Substitutions in a minibinder against a Clostridium phage morphogenesis protein

The target was an HK97-gp10 family putative phage morphogenesis protein from Clostridium, possibly a single domain of it.

Target sequence: MSVEFDFSALTKKVSELENKMKNKITKEALNAGADEVLEVQKKLVPVDTGATQKALNKSKLKTKKGTKKIDIGLNSDVEKEIILRGYYNNYGARGKGGTYWINESFNQSKDAAVKSMAKVIKEELV

Starting binder sequence: QEDENGGIFITLIINPDENPPTPETLKAAKPKSEEELERLIDEQILKQIPIQLPTDEEARRRGRELLAEYRAEQ

Co-folded model of the target and the binder:
């Protein structure tokens, strides 16, 4: 009777190491990109009260079916009155035009965010 | 879609399984120089970073839902 090696366990360990490295790199990349977005949002959000600017934040890393994501802005844990104010400032209300501060924050930060995320991914692979 | 109460925010997404810059992927390309390797890594990384922004219609829907939730809590 010959002894057989169980390659399933070895293959599984290699896959687990690659997944841990992938998840670490992805988390660091998302945080770097999110920081670029957040900094522009702080510059663009209407500052009349200051409370809205102080409420801007990054969410925790979220995972759904392998996709990793971070939300930047007035997240769901922010007081709803502040979220509504941010929403009305962006799209407008009561005859006032919107500032589109959230949309413009993306437009101004997207290139820097992509570059920062790519830099993190590239550095972790070397 | 899975957030409890919404908000107003930008979402950055990375799908690490779509064209990942793994050692196997980079080795299969057989880069000839360090500069070629860096360019290859840059190309593969950019494929993993989708850019998302809610449409105006989706944003208005979220605003109506948020207002309704605020009124229900008054």
């Amino acid at each position: 009777m010959s002894v057989e090696f169980d390659f399933s366990a070895l293959t599984k360990k290699v896959s687990e190491l690659e997944n841990k490295m992938k998840n670490k790199i992805t988390k660091e990349a998302l945080n770097a990109g999110a920081d670029e977005v957040l900094e522009v949002q702080k510059k663009l959000v209407p500052v009349d009260t200051g409370a809205t600017q102080k409420a801007l934040n990054k969410s925790k890393l979220k995972t759904k079916k392998g996709t990793k994501k971070i939300d930047i802005g007035l997240n769901s844990d922010v007081e709803k009155e502040i979220i509504l104010r941010g929403y009305y400032n962006n799209y407008g209300a009561r005859g006032k035009g919107g500032t589109y501060w959230i949309n413009e924050s993306f437009n101004q930060s997207k290139d820097a965010a992509v570059k920062s995320m790519a830099k993190v991914i590239k550095e972790e692979l070397v | 879609q899975e957030d409890e109460n919404g908000g107003i925010f930008i979402t950055l997404i990375i799908n690490p399984d779509e064209n990942p810059p793994t050692p196997e992927t980079l080795k299969a390309a057989k880069p000839k120089s360090e500069e070629e390797l860096e360019r290859l890594i840059d190309e593969q990384i950019l494929k993993q970073i989708p850019i998302q922004l809610p449409t105006d219609e989706e944003a208005r829907r979220r605003g109506r839902e948020l207002l309704a939730e605020y009124r229900a809590e008054q």

All structures and outcomes described here were computed, and no affinity was measured.

The first candidate, G6L/L46F/G63P, left predicted affinity about level. Binder Leu6, in a loop, gained a backbone hydrogen bond with target Ser76 and packed against Lys80 and Ile83. On the binder's helices, Phe46 reached target Ala118, and Pro63 met Tyr87 and Tyr91. The pose shifted, and the added contacts brought no net benefit. The starting design remained the template, the best design so far and the basis for further substitutions.

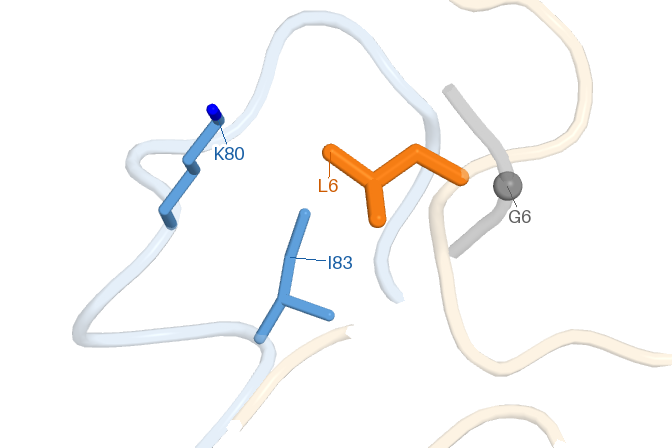
G6L beside target Lys80 and Ile83, with the old side chain gray, the new one orange and target residues blue. The close-ups each come from a single predicted structure, whose polar contacts are dashed; only those that persist from model to model count as bonds in the text.

G6L/I51M/L53I was a better predicted binder and became the template. This time binder Leu6 made a backbone hydrogen bond to target Tyr87. In another binder loop, Met51 kept the contact with target Phe106 and added Lys110, while Ile53 packed against Ile102, Asn103 and Phe106, where leucine had only grazed the surface. Binder Asn5 also gained hydrogen bonds to target Asp71, Asn75 and Ser76. Fuller nonpolar packing and polar anchoring may both have helped.

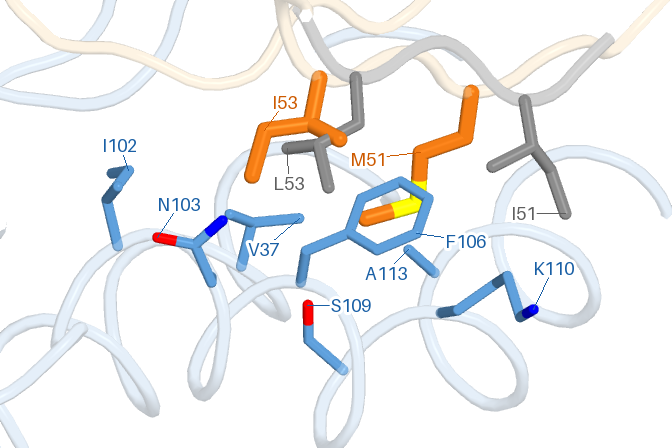
I51M and L53I near target Ile102, Asn103, Phe106 and Lys110.

With N5Q/F9L/E73D, predicted affinity fell. Glutamine lost the hydrogen bonds of binder Asn5, suggesting that an amide on a longer side chain fitted this site poorly. On the binder's strand, Leu9 still touched target Asp71 and added Gly73 and Asn75. Binder Asp73 kept the salt bridge to target Lys80 but lost the accompanying packing.

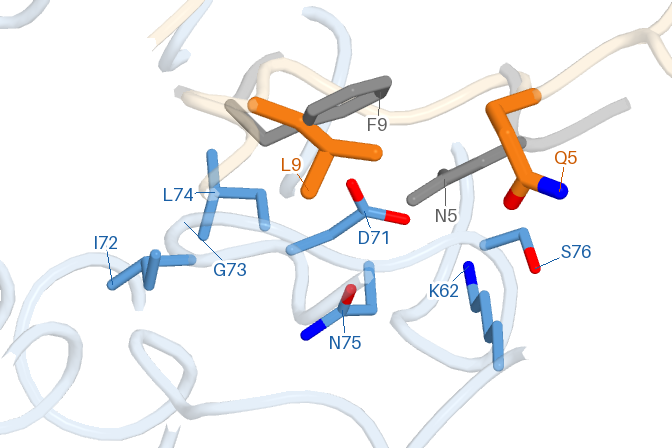
F9L and N5Q near target Asp71, Gly73, Asn75 and Ser76.

E34A/G63A came out ahead in the prediction and was carried forward. Binder position 34 had no steady target contact before or after. Ala63, in the third helix, packed against target Tyr87, which glycine had scarcely reached, and binder Asn15 gained a hydrogen bond to target Thr67. Alanine supplies a methyl group and favors a helix more than glycine does, so both packing and stability could have contributed.

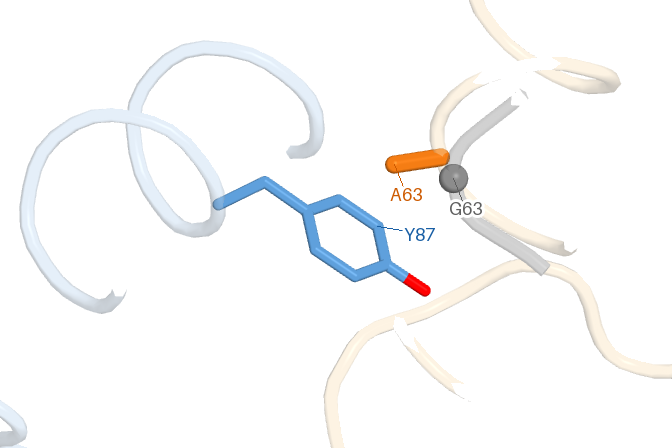
G63A beside target Tyr87.

The modelled interaction became much weaker with I14Y/R62L/L66M. Binder Tyr14 kept the strand's contacts and added target Ile121, while Leu62 lost arginine's marginal contact with Tyr87. Binder Met66 held target Ile83 and Leu84 but lost Lys80. The hydrogen bonds of binder Asn5 also disappeared, so the cost may have extended beyond the substituted sites.

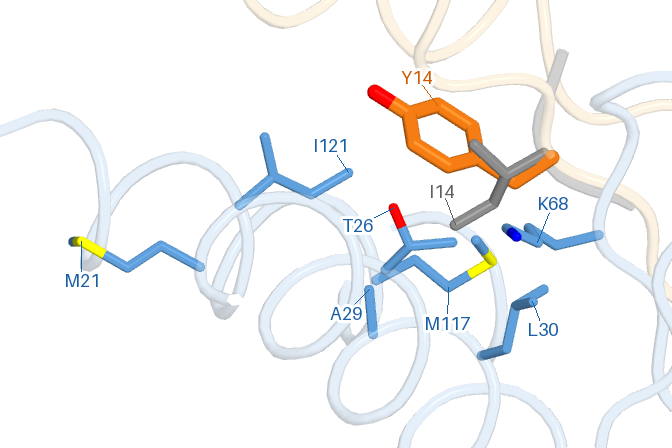
I14Y among target Thr26, Leu30, Met117 and Ile121.

For L12I/K27Q/I53L, the predicted effect was neutral, and the template stayed. Binder Ile12 kept its backbone pairing with target Ile70 and traded a contact with Val37 for one with Leu30. Binder Gln27 lost lysine's contact with target Phe7, while Leu53 touched the same residues as isoleucine. Positions 12 and 53 appeared to tolerate either isomer.

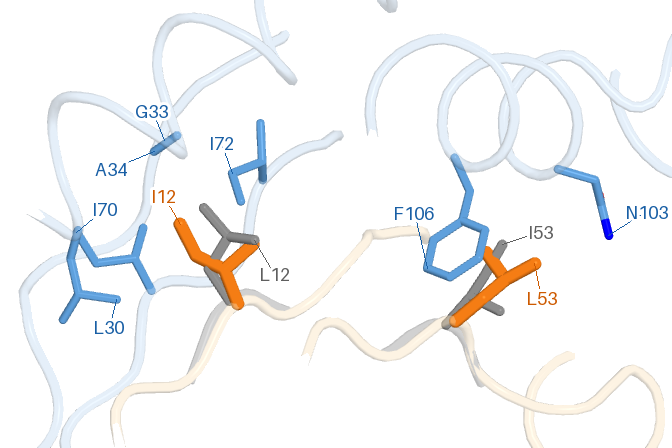
L12I and I53L near target Leu30, Ile70, Asn103 and Phe106.

L6V/E69N lowered predicted affinity sharply. Binder Val6 lost the backbone hydrogen bond to target Tyr87, perhaps because branching close to the backbone altered the loop. The shorter Asn69 no longer reached target Lys80, and binder Glu73 also stopped packing against that lysine.

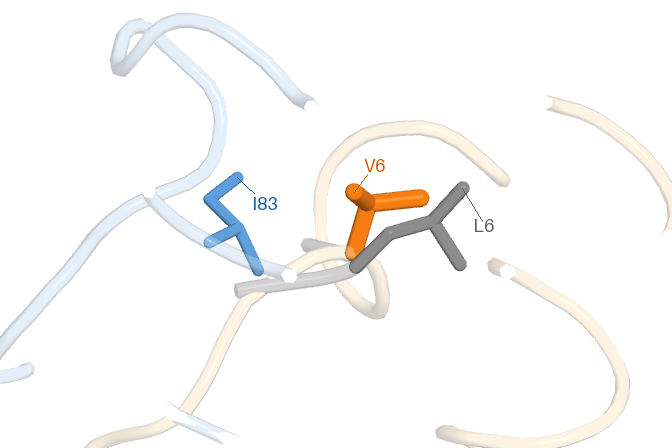
L6V beside target Ile83.

P16I/L37G/I53Y was a poorer predicted binder. Binder Ile16, which has the backbone NH that proline lacks, gained a hydrogen bond with target Gly66 and packing against Lys68. However, binder Gly37 lost the contact with target Leu10, and Tyr53 lost Ile102. These losses, possibly with glycine loosening the second helix, seem to have outweighed the gains.

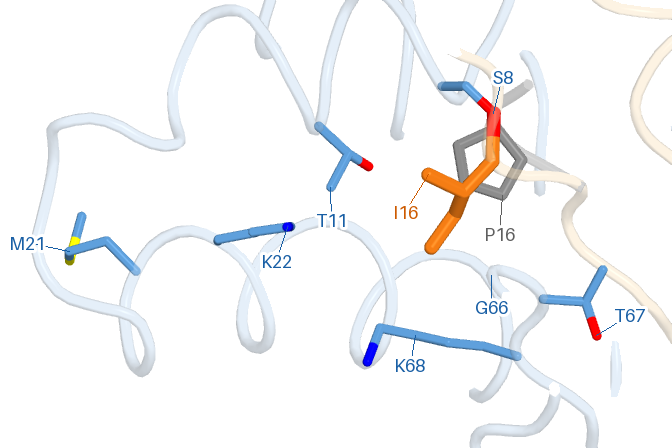
P16I near target Gly66 and Lys68.

G7N/I41K/I45V came out far behind in the prediction, with no reliable pose. In the template, binder Gly7 made a backbone hydrogen bond to target Tyr87, Ile41 brushed Val14 and Leu17, and Ile45 packed against Leu17, Ala118 and Ile121. Crowding at position 7, charge at 41 or reduced bulk at 45 could each have been responsible.

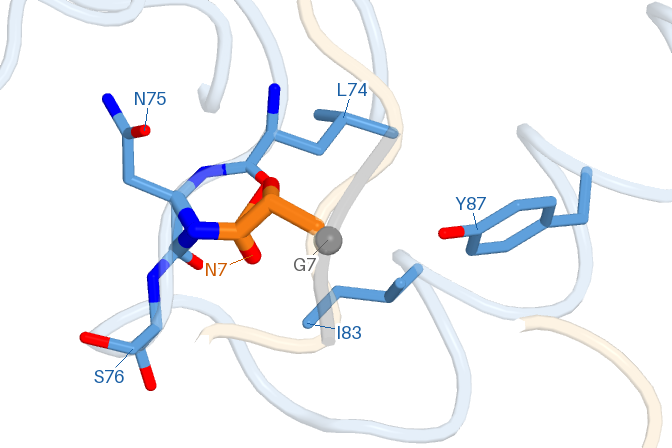
G7N near target Leu74, Asn75 and Tyr87.

The predicted effect of G7Q/T22N/S33V was strongly negative, and again the binder could not be placed with confidence. Binder Thr22 and Ser33 had made little or no target contact, which cast suspicion on the replacement of Gly7. Its loop may need glycine's small size or backbone freedom, although the substitution was not tested alone.

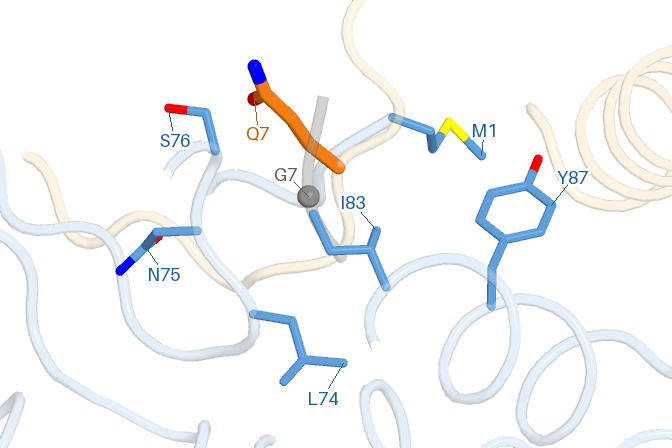
G7Q near target Leu74, Ser76 and Tyr87.

Predicted affinity fell steeply with S33T/L37V/I53T. Binder position 33 stayed clear of the target, Val37 lost the contact with target Leu10, and Thr53 lost Ile102, Asn103 and Phe106. Both smaller side chains probably fell short of largely nonpolar surfaces, and threonine added polarity as well.

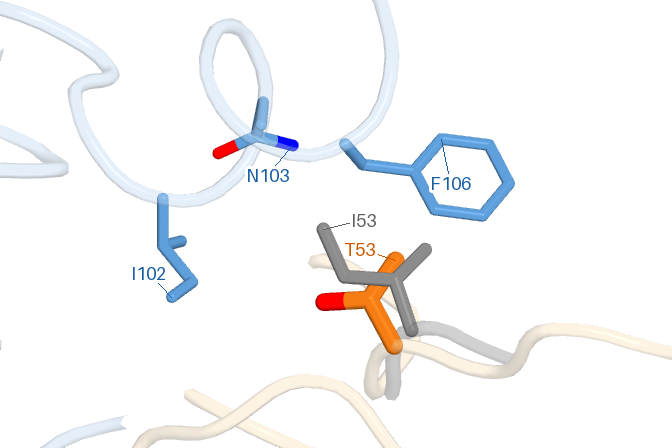
I53T near target Ile102, Asn103 and Phe106.

Q44K/I53L/E69M strengthened the modelled interaction and became the template. Binder position 44 made no steady target contact in either form, Leu53 kept isoleucine's partners, and Met69 packed against target Lys80 as glutamate had. Methionine can lie along a lysine's hydrocarbon stem, but the unchanged contacts did not explain the gain.

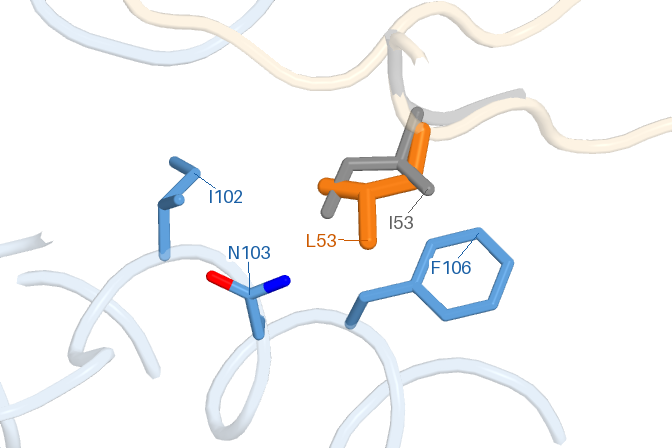
I53L near target Ile102, Asn103 and Phe106.

A34E/M51I/A63R came out behind in the prediction. Binder Glu34 only grazed target Phe5, Ile51 still met Phe106 and Lys110, and Arg63 still met Tyr87. All three positions had changed in earlier gains, but the contacts offered no clear cause for this decline.

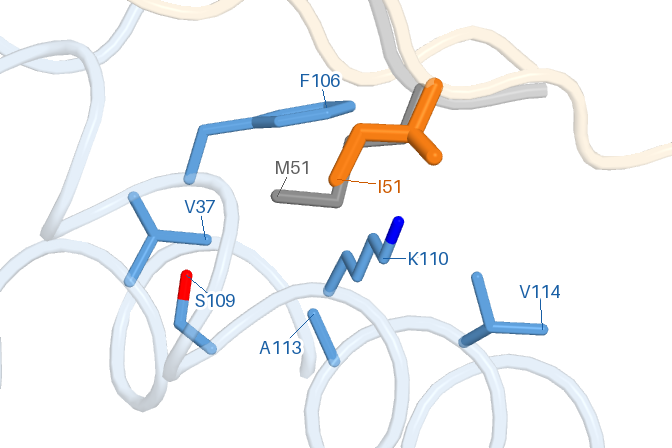
M51I near target Phe106 and Lys110.

L12F/I49R/L53V was a much poorer predicted binder. Binder Phe12 added contacts with target Phe7 and Leu30, but Arg49 lost the nonpolar patch of Val114, Met117 and Ala118, which would be expected to suit a charged group badly. Binder Val53 gave up leucine's packing, the pose shifted, and Asn5 lost its former hydrogen bonds.

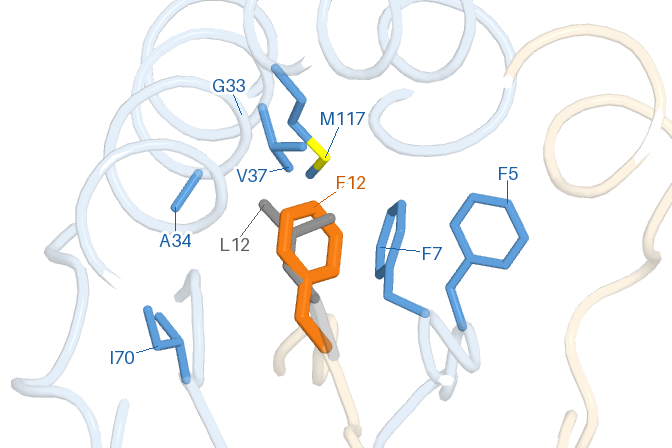
L12F among target Phe7, Ala34, Val37 and Met117.

With I41M/I49T/M51Q, the modelled interaction weakened greatly. Binder Met41 lost target Leu10, Thr49 lost the patch around Met117, and Gln51 lost Phe106 and Lys110. The pose moved, and binder Asn5 again lost its hydrogen bonds. Placing two polar residues against hydrophobic surface was a likely cause.

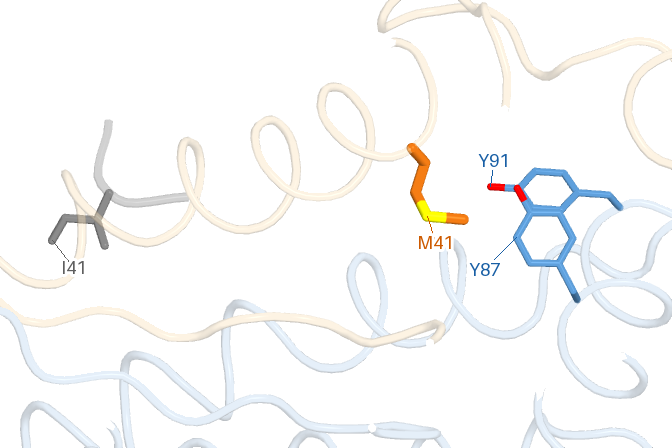
I41M with target Tyr87 and Tyr91, the old binder laid onto the new pose.

L26I/D42E/L66Q had a large negative predicted effect. Binder Ile26 lost a marginal contact with target Val14, and Glu42 lost the salt bridge to Lys122 despite keeping the charge. The polar Gln66 merely brushed target Ile83 and Leu84, where leucine had packed. Hydrogen bonds from binder Asn5 and Leu6 were lost too, so no single cause could be assigned.

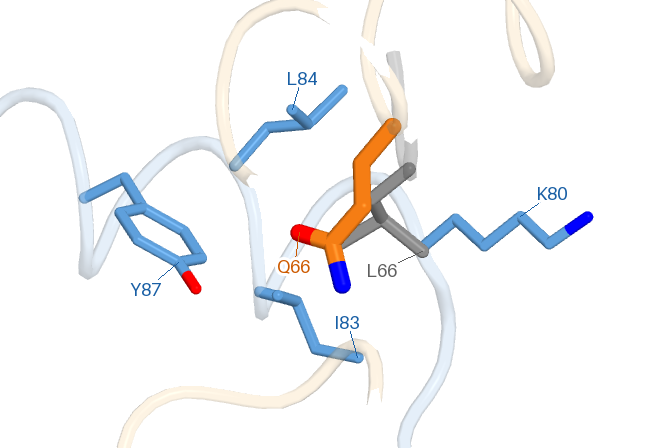
L66Q near target Lys80, Ile83, Leu84 and Tyr87.

The best design overall came from the Q44K/I53L/E69M candidate. It differed from the start by G6L/E34A/Q44K/I51M/G63A/E69M, position 53 having returned to leucine. It was a far better predicted binder than the start, with a confidently modelled interface.

Final binder sequence: QEDENLGIFITLIINPDENPPTPETLKAAKPKSAEELERLIDEKILKQIPMQLPTDEEARRRARELLAMYRAEQ

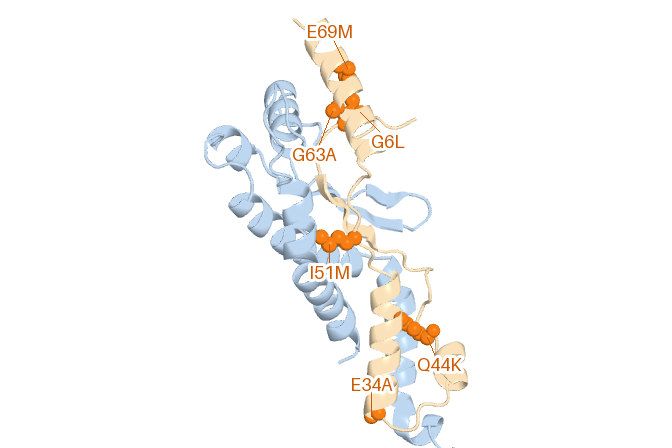
The final complex, with the target pale blue, the binder pale orange and side chains that differ from the start as orange spheres.

Although substitutions were always tested in groups, the predictions favored a consistent arrangement. Binder Ile8, Ile10, Leu12 and Ile14 paired their backbones with target Leu74, Ile72, Ile70 and Lys68 while packing aliphatic side chains against the target's helices. Just before them, the preferred loop had Asn5 hydrogen bonding to target Asp71, Asn75 and Ser76, with Leu6 and Gly7 offering their backbones to Tyr87.

The predictions also favored sizeable nonpolar side chains at binder positions 37 and 41 against target Leu10, at 45 and 49 against the Val114 to Ile121 surface, and at 51 and 53 around Phe106, with methionine at 51 and leucine or isoleucine at 53. On the third helix, Ala63 suited target Tyr87, Leu66 suited Ile83 and Leu84, and Met69 suited Lys80. Binder Asp42 and Glu73 supplied salt bridges to target Lys122 and Lys80. The changes to avoid, as modelled, were replacing Gly7, lengthening Asn5 or Asp42, and putting small or polar residues at the hydrophobic contacts.